Q: What is the target, and where does the binder sit on it?

A: It is an (S)-ureidoglycine aminohydrolase cupin domain-containing protein from Spirochaetota. The site consists mostly of strands, with hydrophobic side chains among charged ones. The structures and binding outcomes discussed here all come from computation, not measurement.

Q: The target's sequence is: MKNYSIDFESQKWIGSIPGLQFKEWIIEDKKVRLVEFSDSLNEEEWCQKGHLGYVLEGRAKVVFSQGIEVLFQAGDMICIPAGVKDQHKTEIKKGEKALILFFDSL

The first baseline, a 74-residue minibinder with three helices, is: MSRLQRLLQRAQRALRRFAENADELYERYRRARRAAGGGEEDEEDYRRYRRLVQRRAREMEDNVAELLRRESQS

Folding the sequences together gives this model.
Amino acid sequence: MKNYSIDFESQKWIGSIPGLQFKEWIIEDKKVRLVEFSDSLNEEEWCQKGHLGYVLEGRAKVVFSQGIEVLFQAGDMICIPAGVKDQHKTEIKKGEKALILFFDSL
Amino acid sequence: MSRLQRLLQRAQRALRRFAENADELYERYRRARRAAGGGEEDEEDYRRYRRLVQRRAREMEDNVAELLRRESQS
């Protein structure tokens, strides 16, 4: 049985909301997403999803509803639990982008 | 080797380091949360969550390795 191959460059980006586009793959029933955030990102609702990720390029500020902010930059792991306690929004500085690899959260 | 392939290789190595020694890689978020008034019970819950994520880091590394294998065959 021949393995399927992937050409990253020819695969199309999928847009979900302004300022967020991604590519995704299913590996052994797990989703891996390559996500690009841009400065047009404007989240109106707090995100309660957990996130497990690694920042490939750029930086992204994550603002938590408790008032803390964390700047994640290239080389950083992102580990945010799901739930209201850790709800957050992502902000990208004007003129910047961030490229982040995400995995299924717990 | 493409730019994305190079970036994914760096991610794979970082995930391997994380699976072997997670404390350093998680500390930024945890310190910020503690500074915002998290208590000892929150800290215990976060340590439990971190340990689970550390076990997942091995799986995440394997997933990146598989992506790299599939790309190299294109």
């Amino acid at each position: 049985m021949k393995n399927y191959s992937i050409d990253f460059e020819s695969q199309k980006w999928i847009g979900s909301i302004p300022g967020l586009q991604f590519k995704e793959w299913i590996i052994e029933d797990k989703k891996v997403r390559l996500v690009e955030f841009s400065d047009s990102l404007n989240e109106e609702e707090w995100c309660q999803k957990g996130h497990l990720g690694y920042v490939l390029e750029g930086r992204a500020k994550v603002v938590f509803s408790q008032g803390i902010e964390v700047l994640f930059q290239a080389g950083d792991m992102i580990c945010i639990p799901a739930g209201v306690k850790d709800q957050h929004k992502t902000e990208i500085k004007k003129g910047e982008k961030a490229l982040i690899l995400f995995f299924d959260s717990l | 080797m493409s730019r994305l392939q190079r970036l994914l290789q760096r991610a794979q190595r970082a995930l391997r380091r994380f699976a072997e020694n997670a404390d350093e890689l998680y500390e930024r978020y945890r310190r910020a949360r503690r500074a915002a008034g998290g208590g000892e019970e929150d800290e215990e819950d976060y340590r439990r969550y971190r340990r689970l994520v550390q076990r997942r880091a091995r799986e995440m590394e394997d997933n990146v390795a598989e992506l790299l294998r599939r790309e190299s065959q294109s």

What does L15Y/Y46W do?

A: It brings a large predicted loss. In the baseline, binder Leu15 on helix 1 rests against target Met77 and Phe103, while binder Tyr46 on helix 3 grazes target Pro81. Larger rings may crowd the interface, but the new design cannot be placed reliably.

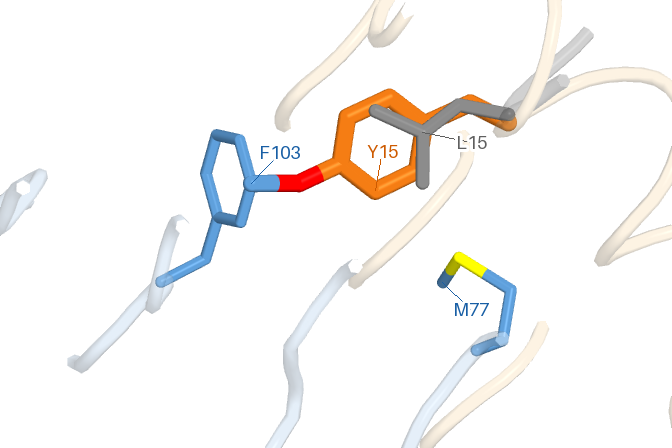
L15Y beside target Met77 and Phe103, with the old side chain gray, the new one orange and target residues blue. In every panel, a dashed line is a polar contact in that particular model; only those that persist from model to model count as bonds in the text.

Q: And R56Y, on helix 3?

A: That comes out far behind in the prediction. Binder Arg56 lies near the like charge of target Lys30, but it also touches target Leu106 and hydrogen-bonds to the backbone of target Asp104. With tyrosine, no dependable complex emerges; a rigid ring may fit poorly here.

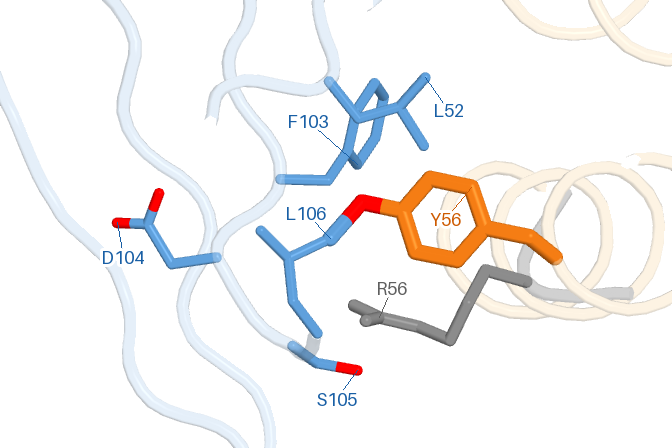
R56Y with target Leu52, Phe103, Asp104 and Leu106.

Q: How about R3N/R28K/D45S?

A: It is predicted to bind much more weakly. Binder Arg3 and Arg28 originally form salt bridges with target Glu57 and Asp76, respectively, and binder Asp45 only brushes target Lys85. Asparagine lacks arginine's charge and lysine offers fewer hydrogen bonds, but the new placement is too uncertain to blame either.

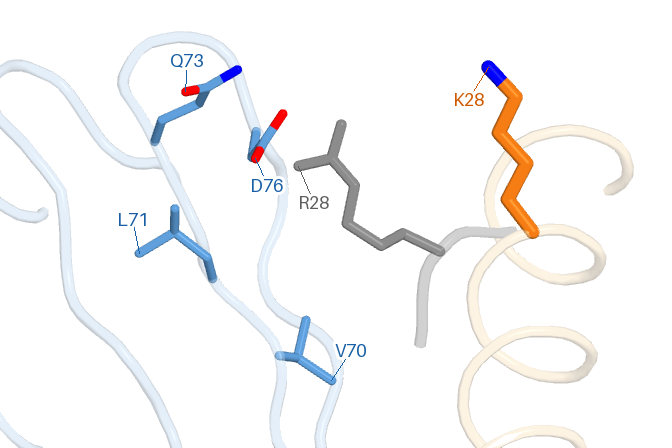
R28K overlaid on the baseline, near target Val70, Leu71 and Asp76.

Q: What happens with R10M/A14E/L67F?

A: The set is predicted to be very harmful. Binder Arg10 hydrogen-bonds to the backbone of target Leu56, which methionine's side chain cannot do in the same way. Binder Ala14 meets target Tyr54, and binder Leu67 nestles among target Phe8, Trp25, Ile27 and Val32. Extra bulk might disturb either spot, though the new contacts are unresolved.

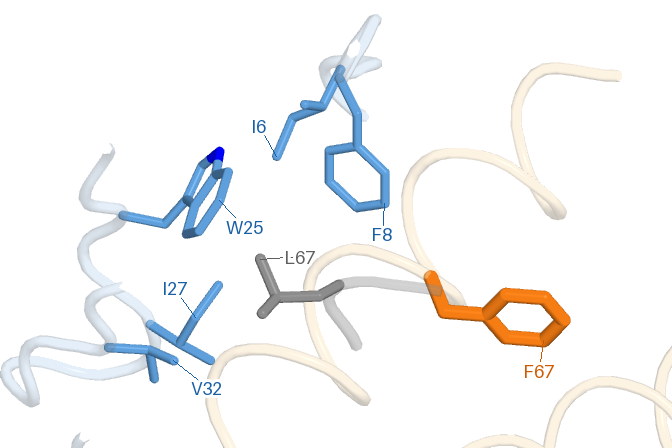
L67F overlaid on the baseline, among target Phe8, Trp25, Ile27 and Val32.

Q: And L8Y/L15A/R33F?

A: This is a large predicted loss, with no trustworthy arrangement. In the baseline, binder Leu8 touches target Phe8 and Leu101, and binder Arg33 pairs with target Asp86. The changes enlarge the first, neutralize the second and trim binder Leu15's hydrophobic surface, so their effects cannot be separated.

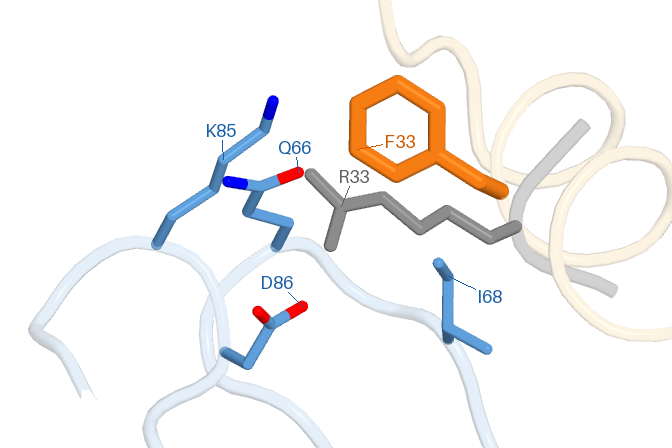
R33F near target Gln66, Ile68, Lys85 and Asp86.

Q: What about L15R/L52G/M60L?

A: The prediction puts it far behind. Binder Leu15 and Met60 both lean on target Phe103, while binder Leu52 hardly reaches target Leu106. Arginine could bring charge into a greasy patch, and glycine could loosen helix 3, but without a reliable complex these remain inferences.

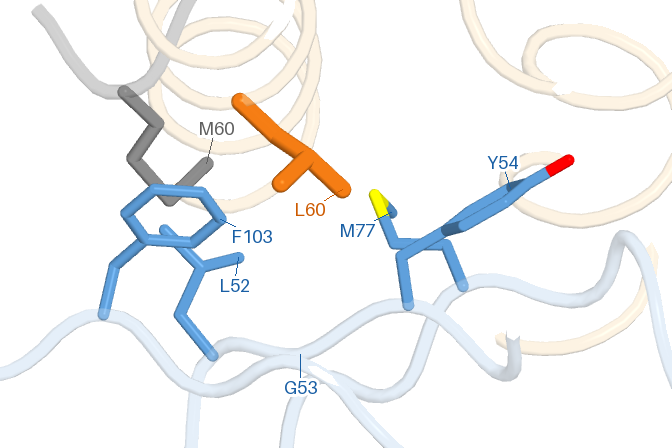
M60L beside target Leu52, Tyr54, Met77 and Phe103.

Q: What does R3L do alone?

A: Binding is predicted to be much weaker. Leucine cannot keep binder Arg3's salt bridge to target Glu57, and the binder's position becomes uncertain. That suggests this charge pair helps anchor the start of helix 1.

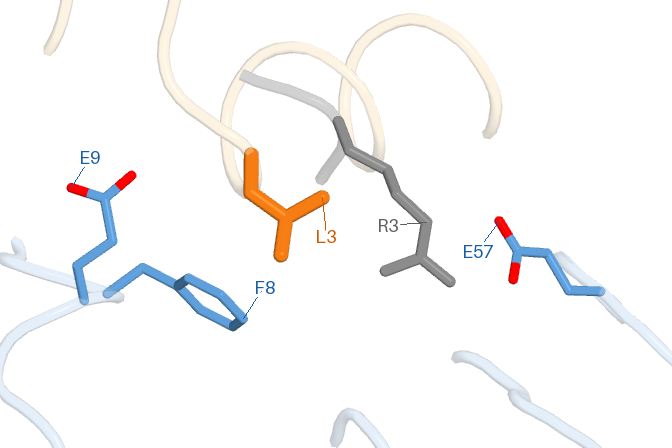
R3L with target Phe8, Glu9 and Glu57.

Q: And R33Y, on helix 2?

A: It is predicted to be harmless, with no gain, so the baseline stays. Binder Arg33 pairs with target Asp86 but also presses against the positive target Lys85; tyrosine merely skims Asp86. Elsewhere, binder Tyr49 loses its hydrogen bond to the backbone of target Ile80. Removing an attraction and a repulsion together may roughly cancel out.

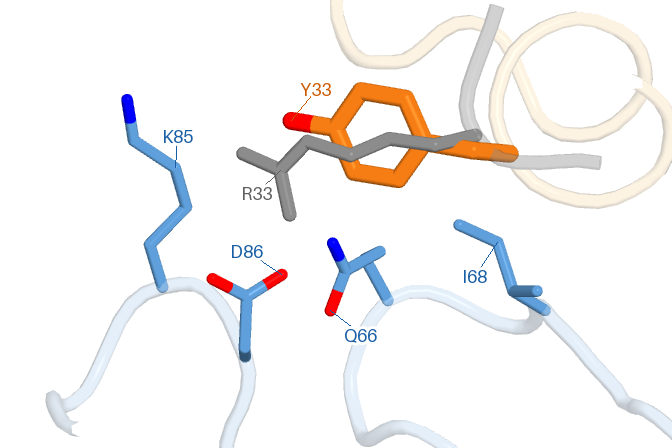
R33Y near target Gln66, Ile68, Lys85 and Asp86.

Q: How does L15Y/V53W fare?

A: It falls far behind in the prediction. Binder Val53 already fits against target Leu52, Cys79 and Leu106, as binder Leu15 does against target Met77 and Phe103. There may be too little room for aromatic replacements, although no clear structure confirms it.

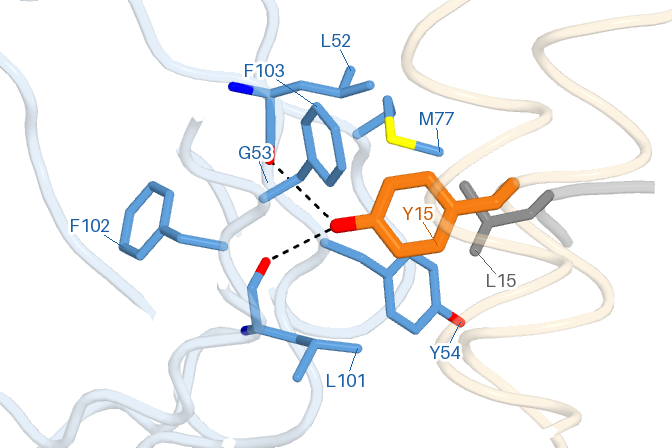
L15Y among target Leu52, Tyr54, Met77, Leu101 and Phe103.

Q: And L15F/Y46F/S74A?

A: A large predicted loss follows, and the binder has no settled position. Binder Tyr46 and Ser74 scarcely touch the target, so suspicion falls on replacing the well-packed Leu15. However, no design changes that leucine alone.

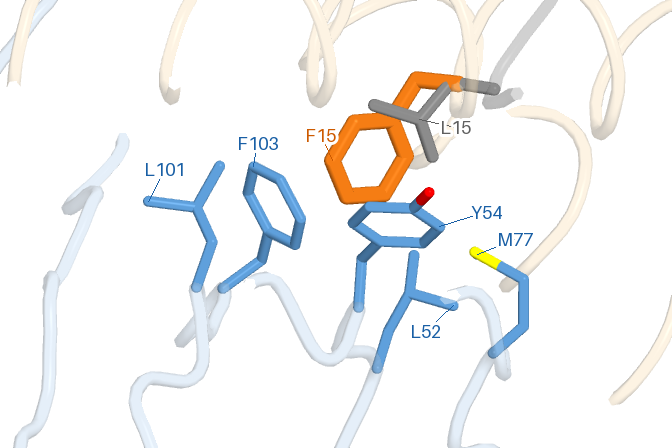
L15F among target Leu52, Tyr54, Met77, Leu101 and Phe103.

Q: What about G38F/N63I?

A: This pair is predicted to bind more tightly and becomes the baseline. Binder Gly38, in a loop, has no lasting contact, whereas phenylalanine reaches target Ile68. On helix 3, Asn63 touches target Ile27 and Val32; isoleucine meets target Ile27, Lys30 and Phe103. Both changes plausibly cover more hydrophobic surface, though neither is isolated. The gain comes despite binder Arg33 losing its salt bridge.

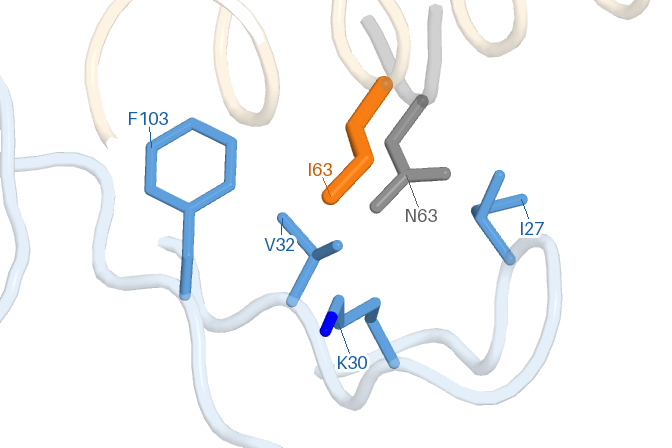
N63I with target Ile27, Lys30, Val32 and Phe103.

Q: What does E71M do on that baseline?

A: It is a predicted gain and is carried forward. Near the end of helix 3, Glu71 rests on target Phe8, while methionine only grazes target Glu9, so direct packing does not explain it. Removing a negative charge near Glu9 may help, and binder Ser2 now hydrogen-bonds to that residue.

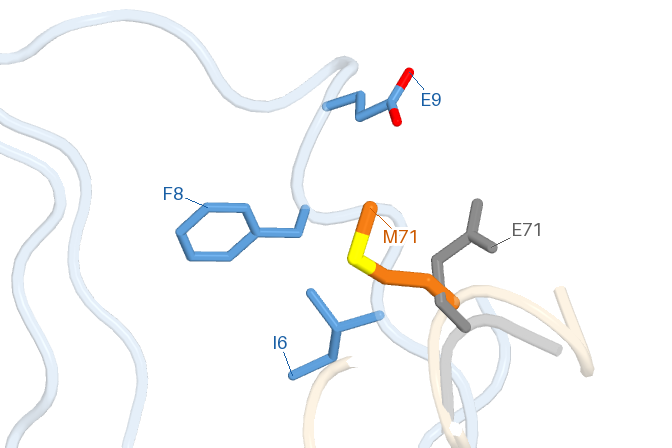
E71M beside target Ile6, Phe8 and Glu9.

Q: And A14D/A19G/L25V?

A: The design comes out ahead in the prediction, and all three changes join the baseline. Binder Asp14 keeps alanine's contact with target Tyr54 and adds a hydrogen bond, as suits a carboxylate beside a tyrosine. Binder position 19 has no steady contact either way, and Val25 touches target Met77 as leucine does. The new bond is a plausible cause, but is not tested separately.

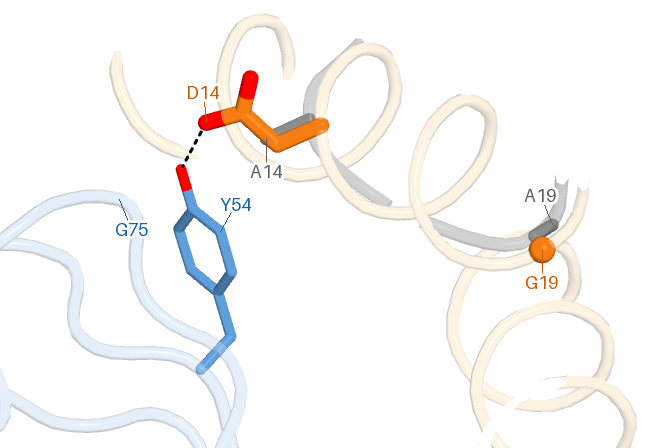
A14D and A19G with target Tyr54 and Gly75.

Q: How about F18M/Y29A/R70T?

A: It is predicted to be harmful and is not kept. Binder Met18 retains phenylalanine's contact with target Met77, but Ala29 gives up a faint touch on target Val70, and Thr70 loses arginine's packing against target Ile6 and Ile27. Binder Val25 also leaves target Met77. The shorter side chains probably cover too little of the site.

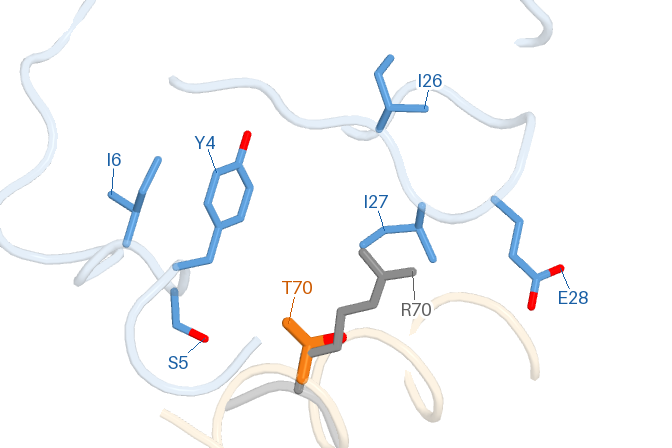
R70T near target Ile6, Ile26, Ile27 and Glu28.

Q: What happens with D14Y/R28Q/D45N?

A: The predicted loss is large. Binder Tyr14 lies against target Tyr54 and Met77 but lacks aspartate's hydrogen bond. Binder Arg28 touches target Val70 and Phe72, bonds to the backbone of target Leu71 and pairs with target Asp76; here glutamine keeps none of that. Binder position 45 stays out of contact. Lost polar bonds may outweigh the added packing.

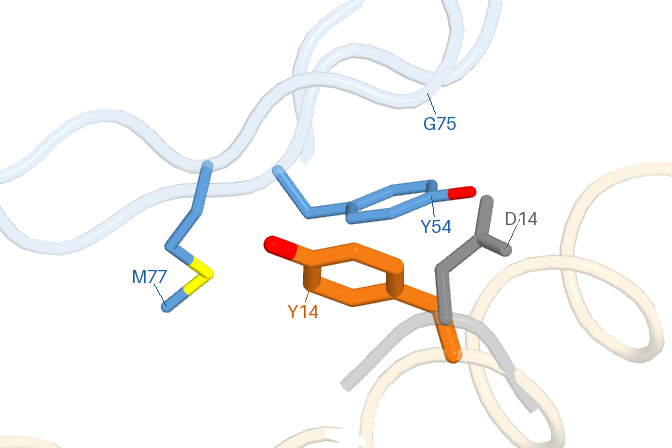
D14Y beside target Tyr54, Gly75 and Met77.

Q: And Q12L, on helix 1?

A: The prediction is essentially level, so the baseline stands. Neither glutamine nor leucine holds a target contact there, so the added hydrophobic surface presumably has nothing to cover.

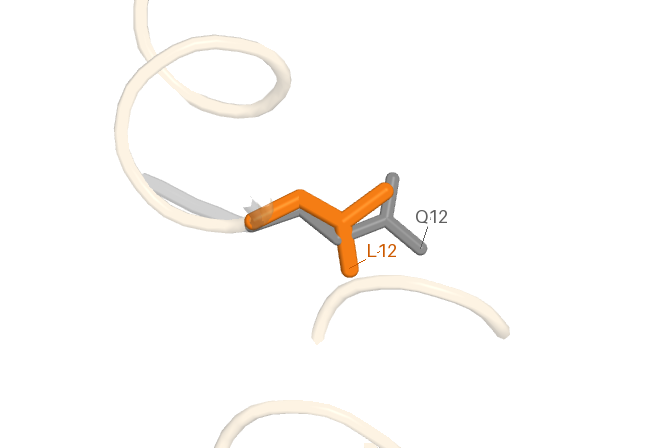
Q12L, with no target residue near enough to draw.

Q: What about E20R/R28Q/R56A?

A: Together they are predicted to be helpful, and they are kept. Binder position 20 stays clear of the target. This time binder Gln28 preserves arginine's packing and its bond to target Leu71, and hydrogen-bonds to target Asp76 in place of the salt bridge, so its behavior seems to depend on the accompanying changes. Binder Ala56 keeps target Leu52 but loses target Leu106, while binder Leu15 gains target Met77 and binder Tyr29 gains target Ile68. No single change earns the credit, but tolerance of alanine suggests that R56Y suffers more from the ring than from losing arginine.

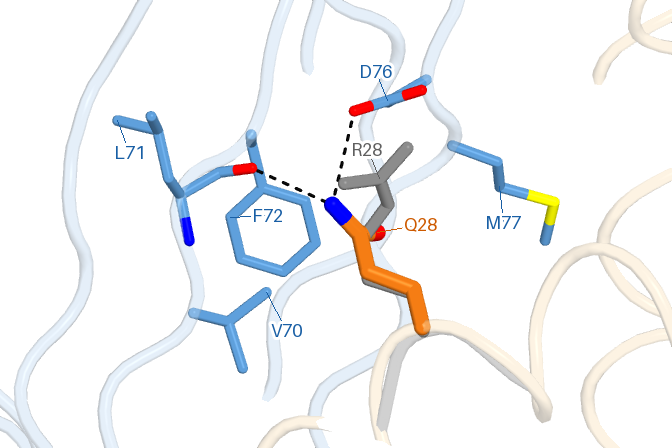
R28Q with target Val70, Leu71, Phe72 and Asp76.

Q: Which design is best overall?

A: That one, combining A14D/A19G/E20R/L25V/R28Q/G38F/R56A/N63I/E71M. It is predicted to bind much more tightly than the start, with a confidently modelled interface.

Its sequence is: MSRLQRLLQRAQRDLRRFGRNADEVYEQYRRARRAAGFGEEDEEDYRRYRRLVQRAAREMEDIVAELLRRMSQS

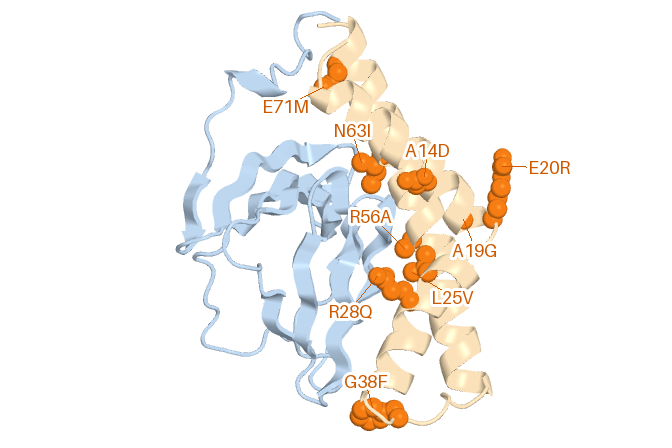
The final complex, with the target pale blue, the binder pale orange and side chains that differ from the start as orange spheres.

Q: What does this target want from a binder?

A: The predictions favor a hydrophobic center, with binder Leu15, Phe18, Val25, Val53 and Met60 around target Met77, and binder Met60, Ile63 and Val64 on target Phe103. Binder Leu4 and Leu67 cover target Phe8, and binder Phe38 extends the packing to target Ile68.

Around that center they favor matched polar partners: binder Arg3 for target Glu57, binder Asp14 for target Tyr54, and arginine or glutamine at binder position 28 for target Asp76 and the Leu71 backbone.

They disfavor removing the binder's charge at position 3 or placing tyrosine at 56. With less certainty, because those changes come in groups, they also argue against replacing Leu15, putting large rings at 53 or 67, and shortening Tyr29 and Arg70.